A binder for this site on the phenylacetic acid degradation protein PaaD, from the TACK group of archaea, faced a mixed surface: β-strands and a short loop on which leucines lay among polar and charged groups. Covering hydrocarbon is generally favorable, but burying a polar group strips away its water, a cost that a new partner must repay.

Target sequence: MSGDGELKRLFDKFSQDPYCRLLGIRLLELKRGYSKVALRVTEDMLNFHGVAHGGLILSVADAAFAAASNSHNRVAIALNININYRRPVRAGEELVAEAFEESLGRTTALYRVVVRDSAGNVVAICEGLAYRRDEPVVS

Starting minibinder sequence: SFRKEFFEKISTKTLEILLPPFIDDLEENEEEYEKSGGSDKDKYKKNADNYSRLIYIVRKILKKRAQ

A model of the two together, with the target as the first chain:
Amino acid sequence: MSGDGELKRLFDKFSQDPYCRLLGIRLLELKRGYSKVALRVTEDMLNFHGVAHGGLILSVADAAFAAASNSHNRVAIALNININYRRPVRAGEELVAEAFEESLGRTTALYRVVVRDSAGNVVAICEGLAYRRDEPVVS
Amino acid sequence: SFRKEFFEKISTKTLEILLPPFIDDLEENEEEYEKSGGSDKDKYKKNADNYSRLIYIVRKILKKRAQ
Repeated sequence: MSGDGELKRLFDKFSQDPYCRLLGIRLLELKRGYSKVALRVTEDMLNFHGVAHGGLILSVADAAFAAASNSHNRVAIALNININYRRPVRAGEELVAEAFEESLGRTTALYRVVVRDSAGNVVAICEGLAYRRDEPVVS
Repeated sequence: SFRKEFFEKISTKTLEILLPPFIDDLEENEEEYEKSGGSDKDKYKKNADNYSRLIYIVRKILKKRAQ
């Protein structure tokens, strides 16, 4: 069974994530330990100040983290996530989150997520600790 | 660093639970480093260095909290 076919099945499974579909988060790229997702900010995603809700930005970063951490076809669950917000975002803007694997062990894994706007400015930086199980994500 | 701040917000009990799997993951990457060649060596070395740093940070926090 080639790793290329497994990654395709993982990509398809993550593309069907109900929460990502609800928000309009799209998986653009998936490799072992790496993911890229995008979301267009809508008027319904703003806070009282008229900028993207911090929870929305975190959701985009979390989607990238989830896809990357599960990209080895072992179930990985989030134990802890932090985020540092750097720049406000307005409706109509495109957010792109990239997750990078910083360390991979048998039981744990560490990821860094960078969220950028369409101009390439850093919107947020997220860090995630995943706990790895022995179960496959896809059969 | 962000790793220190991250772990400082975690309870003592949780840090104690995380330490054994961090040590196991360090040891596994060190073993794979010794067995590997070429570009895989760099990957295992990086992973091992990262787990070594995590263990150091967690131990330092636990030691500080015990005082």

All structures and effects came from computational prediction and comparison, and none was measured. Below, residues numbered up to 67 belong to the binder, and higher numbers to the target.

## Mutant 1: F22→R

F22, in the binder's second helix, rested against target T108 and L129. With F22→R, the estimated affinity was lower than that of the running best, then the starting design. No reliable bound arrangement emerged, probably because a charged group suited this leucine-lined patch poorly.

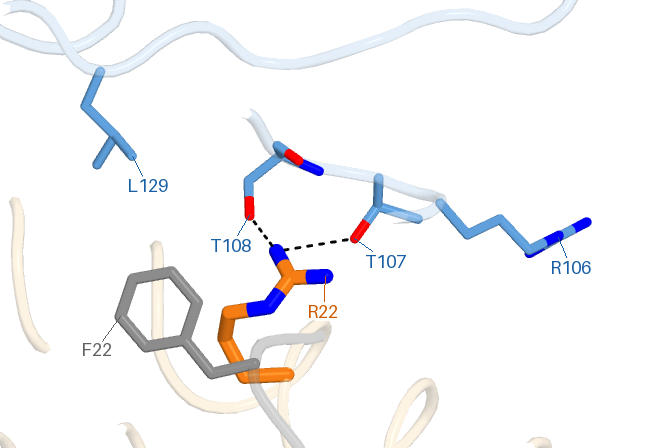
F22→R near target T108 and L129, with the old side chain gray, the new one orange and target residues blue. These views use one predicted model apiece and draw its polar contacts as dashes; the text counts only contacts that most of the models share.

## Mutant 2: F6→Y

F6, in the first helix, touched target N80, N82 and L129. The model estimated that F6→Y left binding about the same, and it was not kept. Tyrosine hydrogen-bonded to the side chain and backbone of N80 and met E127 instead of L129. The polar gain may have offset the lost hydrophobic contact.

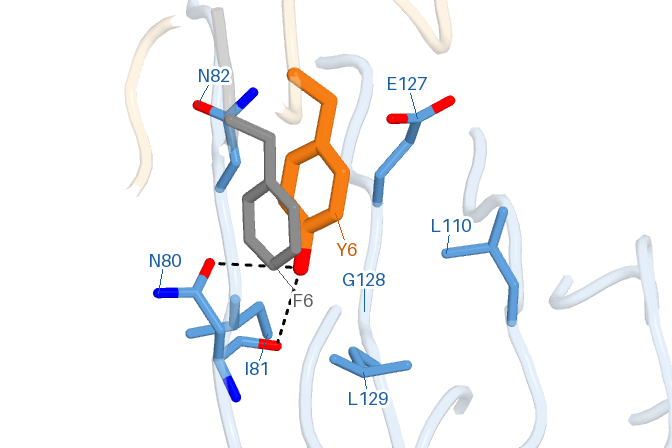
F6→Y beside target N80, N82, E127 and L129.

## Mutant 3: Y51→F

Y51, in the third helix, lay along target S103, L104 and G105, hydrogen-bonding to the G105 backbone and to both backbone and side chain of T108. The Y51→F mutant was predicted to bind worse, and its placement was uncertain. Only the hydroxyl had been removed, suggesting that its hydrogen bonds helped anchor the binder.

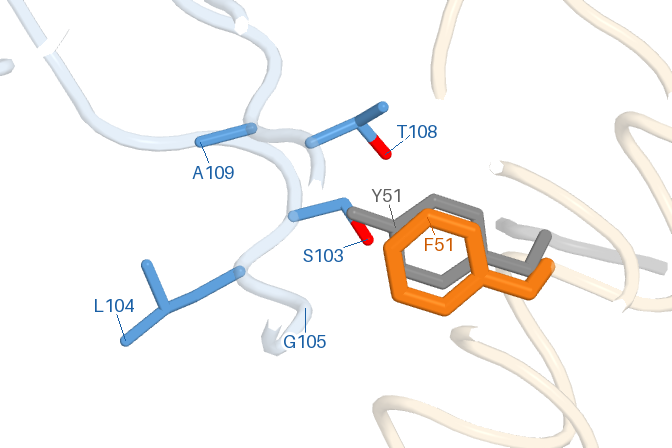
Y51→F beside target S103, L104, G105 and T108.

## Mutant 4: I10→R and D25→Y

I10, in a binder loop, grazed target N80. D25, in the second helix, touched G105 and T107 and hydrogen-bonded to the backbone of R106, T107 and T108, as well as the T108 side chain. The double mutant underperformed the running best in prediction and had no dependable binding mode. Losing the aspartate's network was a plausible cause, although I10→R could have contributed.

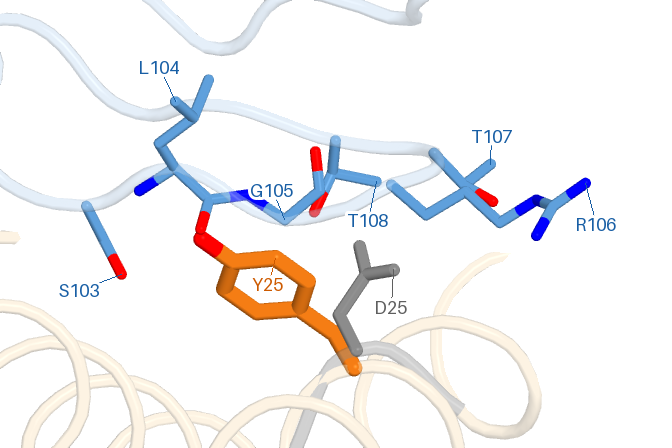
D25→Y near target G105 to T108, with the mutant laid onto the earlier design's pose.

## Mutant 5: I10→T and N29→E

I10 lay at the edge of target N80, while N29, in the second helix, hydrogen-bonded to the L104 backbone. Together, I10→T and N29→E made the binder less sticky in the model, which could not place it confidently. Glutamate lacks asparagine's hydrogen-bond donor, a possible explanation, but neither mutation was tested alone.

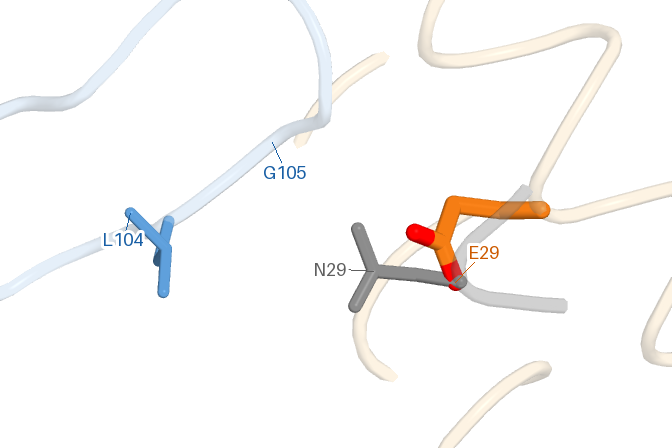
N29→E beside target L104 and G105.

## Mutant 6: D25→Y and Y51→T

D25 and Y51 both hydrogen-bonded to the target segment from G105 to T108. Combining D25→Y with Y51→T was predicted to be unfavorable, and no convincing complex resulted. Tyrosine was probably too bulky for the aspartate's place, and threonine too short to reach the partners of Y51.

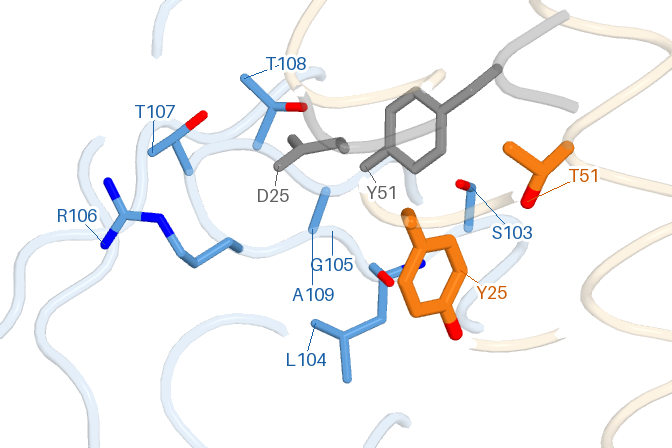
D25→Y and Y51→T around target S103 to A109.

## Mutant 7: D25→Q

D25→Q replaced only the carboxylate-bearing residue that held the backbone of target R106 to T108. Estimated affinity fell below that of the running best, and the docking was unresolved. Glutamine can hydrogen-bond, but it is longer and neutral, so polarity alone appeared insufficient.

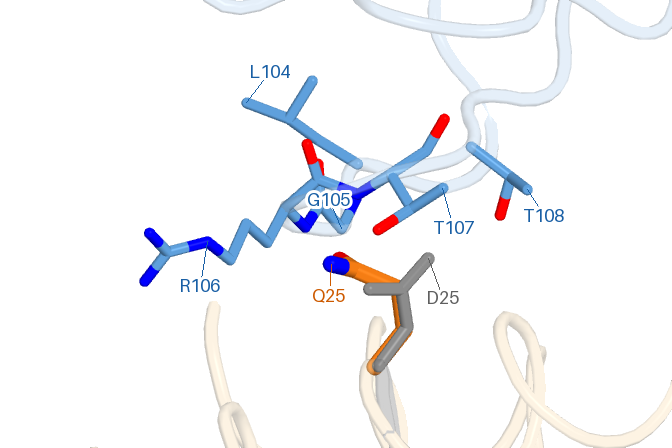
D25→Q near target G105 to T108, with the mutant laid onto the earlier design's pose.

## Mutant 8: D25→M

D25→M put a flexible, nonpolar chain where aspartate had hydrogen-bonded to the target loop. The model estimated diminished binding and found no trustworthy pose. Methionine presumably could not satisfy the loop's backbone NH groups.

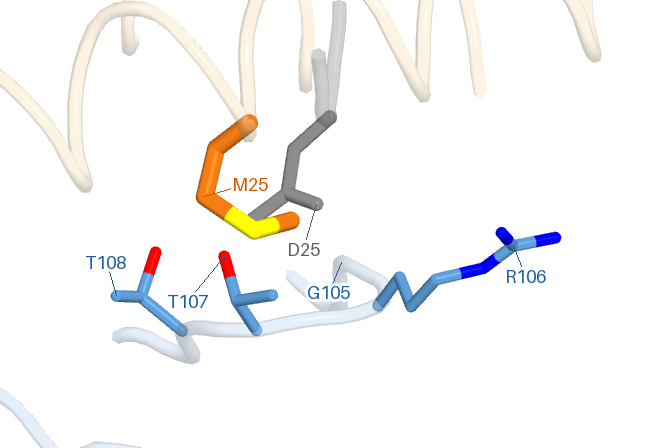
D25→M beside target G105, R106, T107 and T108.

## Mutant 9: F6→H and L54→Y

F6 contacted target N80, N82 and L129, and L54, in the third helix, contacted L110. The mutant combining F6→H with L54→Y was expected to bind far better and became the running best. H6 hydrogen-bonded to N80 and E127, while Y54 kept the L110 contact and hydrogen-bonded to E102 and S103. Binder R3 also formed a salt bridge with E127, and N50 a hydrogen bond with S103. Both new rings seemed to match polar surroundings, though this mutant could not apportion the gain.

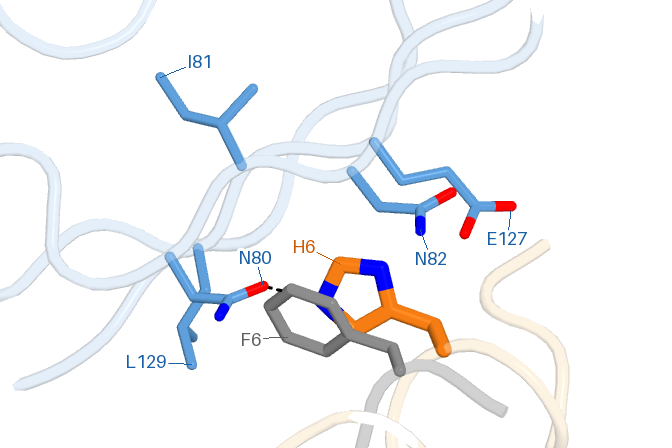
F6→H beside target N80, N82, E127 and L129.

## Mutant 10: H6→E and D25→G

H6 hydrogen-bonded to target N80 and E127, and D25 to the loop backbone. With H6→E and D25→G, predicted performance dropped far below the running best, leaving no credible pose. Glutamate may have repelled E127, while glycine offered the loop no side chain.

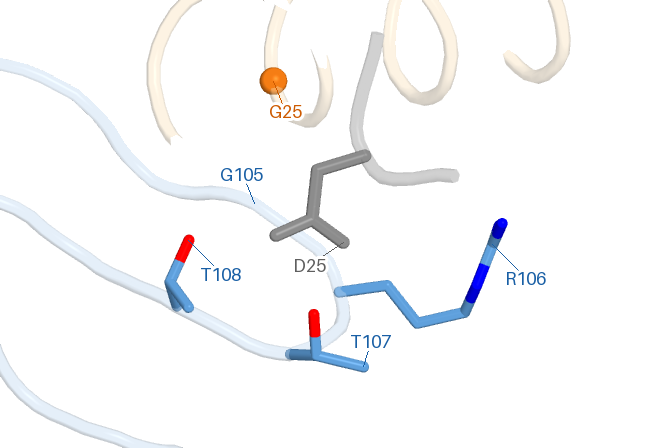
D25→G beside target G105, R106, T107 and T108.

## Mutant 11: H6→Y

Besides its hydrogen bonds, H6 packed against target N82 and E127. H6→Y made the binder stickier in the model and was carried forward. Y6 kept a hydrogen bond to N80 and added packing against it, perhaps outweighing the lost bonds from H6 and R3 to E127. Since Y6 had earlier performed like F6, the comparison pointed to L54→Y as the main source of the gain in mutant 9.

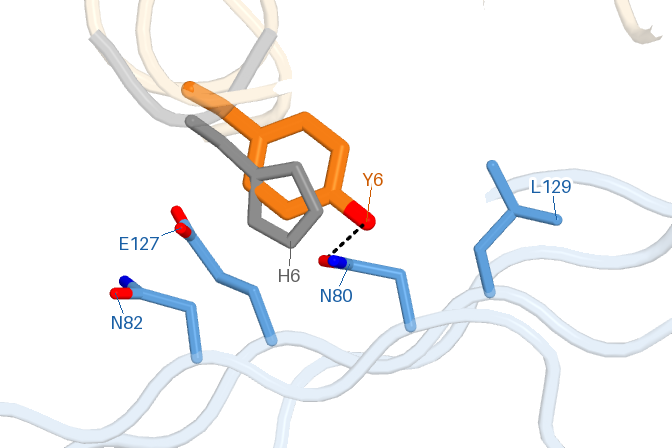
H6→Y beside target N80, N82 and E127.

## Mutant 12: Y6→F and Y51→F

Y6 hydrogen-bonded to target N80, and Y51 to G105 and T108. Removing both hydroxyls was predicted to be strongly unfavorable. F6 spread onto L110 and L129, and F51 stayed along S103 to G105, but neither retained those hydrogen bonds. Binder F2 and N50 also lost contacts. The earlier single mutants made Y51→F the likelier cause.

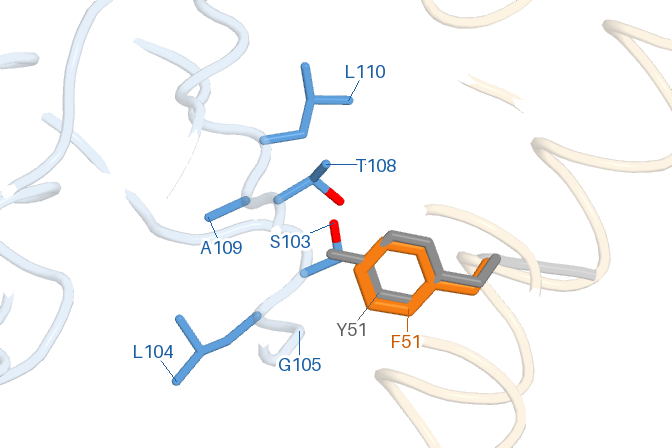
Y51→F beside target S103, G105, T108 and L110.

## Mutant 13: I10→V and F22→R

I10 now packed against target N80, and F22 still covered T108 and L129. With I10→V and F22→R, estimated affinity was far lower than that of the running best, with no well-defined complex. Arginine at this hydrophobic patch had already fared poorly alone, and the valine's share was unknown.

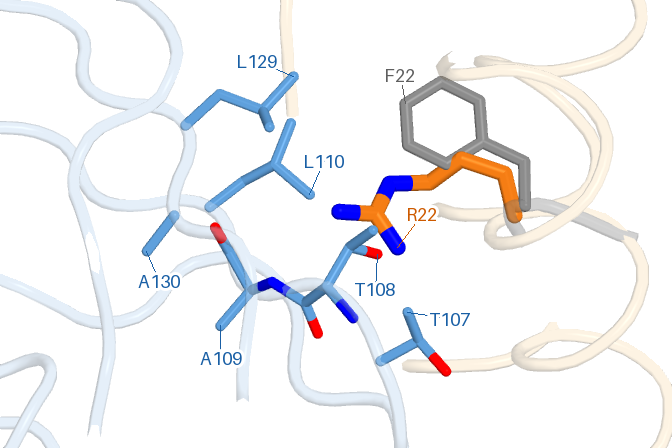
F22→R near target T108, L110 and L129, with the mutant laid onto the earlier design's pose.

## Mutant 14: Y51→W

Y51 touched target S103 to G105 and L110, and hydrogen-bonded to G105 and T108. The model estimated that Y51→W greatly diminished binding. Tryptophan extended the packing to T108 and A109 but made none of the hydrogen bonds. As with phenylalanine, aromatic surface apparently could not replace the hydroxyl.

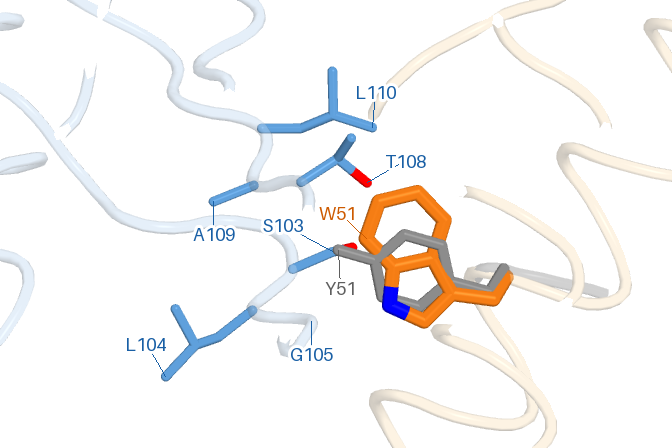
Y51→W beside target S103, G105, T108, A109 and L110.

## Mutant 15: F2→W and E28→K

F2, near the binder's N-terminus, touched target E102, L110, Y111, E127 and G128. E28, in the second helix, packed against R106 and hydrogen-bonded to its backbone. F2→W with E28→K changed predicted binding little and was not retained. W2 exchanged Y111 and G128 for R112, and K28 kept only the packing. Binder R3 paired with E102 and K9 with N84, while N50 lost its bond to S103, so gains and losses may have canceled.

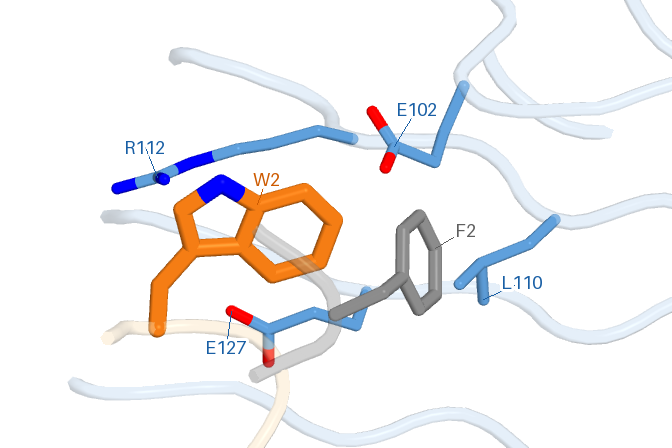
F2→W near target E102, L110, R112 and E127, with the old binder laid onto the new pose.

## Mutant 16: P21→M and E28→G

P21, in the second helix, touched target T107 and T108, while E28 engaged R106. The mutant carrying P21→M and E28→G outperformed the running best in prediction and replaced it. M21 additionally reached Y131. G28 scarcely met R106, but binder D24 formed a salt bridge with it, and D25 gained a hydrogen bond to the T107 side chain. Longer hydrophobic reach or a helix relieved of proline might have helped, but the mutations were not separated.

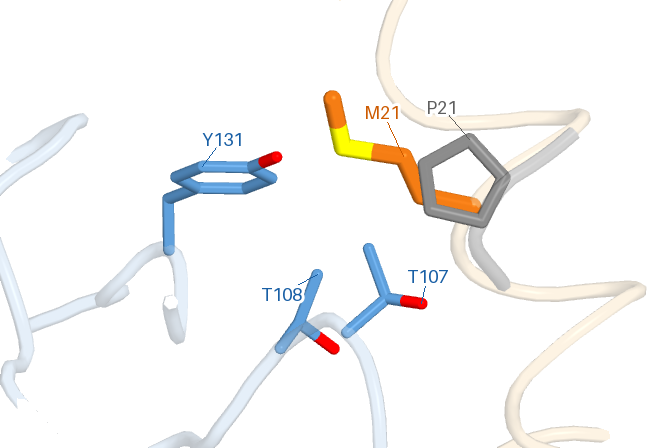
P21→M beside target T107, T108 and Y131.

## Mutant 17: N29→H

N29 hydrogen-bonded to the backbone of target L104. N29→H rendered the modelled binder less sticky and was discarded. Histidine preserved that bond, but binder D24 lost its packing on R106, and N47 its packing on L104. The larger ring may have displaced its neighbors.

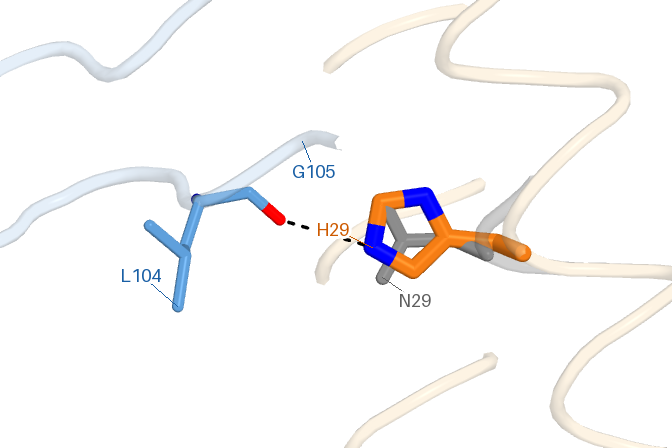
N29→H beside target L104 and G105.

## Mutant 18: F2→V and Y6→D

F2 spanned target E102, L110, Y111, E127 and G128, and Y6 engaged N80, N82 and E127. F2→V with Y6→D was predicted to be unfavorable. V2 reached only L110, D6 brought a negative charge near E127, and binder R53 lost its salt bridge with E102. Both reduced coverage and repulsion could have contributed.

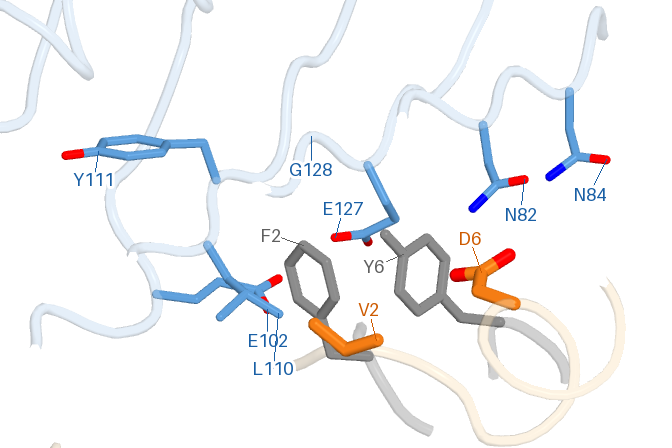
F2→V and Y6→D near target N82, E102, L110 and E127.

## The final design

The best design was mutant 16, which carried F6→Y, P21→M, E28→G and L54→Y. It was predicted to bind far better than the starting design, with a confidently modelled interface.

Final sequence: SFRKEYFEKISTKTLEILLPMFIDDLEGNEEEYEKSGGSDKDKYKKNADNYSRYIYIVRKILKKRAQ

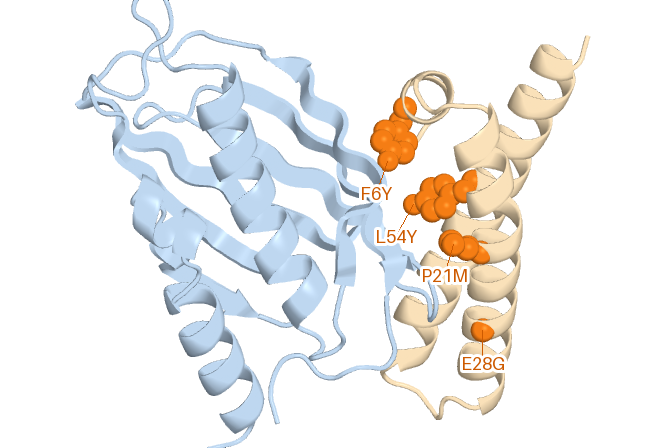
The final complex, with the target pale blue, the binder pale orange and side chains that differ from the start as orange spheres.

## What the target favored

The predictions favored precise hydrogen bonding around target G105 to T108, supplied by a short carboxylate at binder position 25 and a tyrosine hydroxyl at 51. Every mutant that replaced either was predicted to fare worse. Nearby, asparagine at 29 suited the L104 backbone better than histidine did, and binder D24 and E31 formed salt bridges with R106 in the final model.

On the strands, the predictions favored phenylalanine at 22 over T108 and L129, and tyrosine at 54 to cover L110 while hydrogen-bonding to S103. Aromatic rings at 2 and 6 suited the surface around E127, with tyrosine preferred to histidine at 6. Methionine at 21 and glycine at 28 were supported only as a pair. The changes to avoid were arginine at 22, replacement of D25 or Y51 and, on evidence from double mutants alone, an acidic residue at 6 facing E127.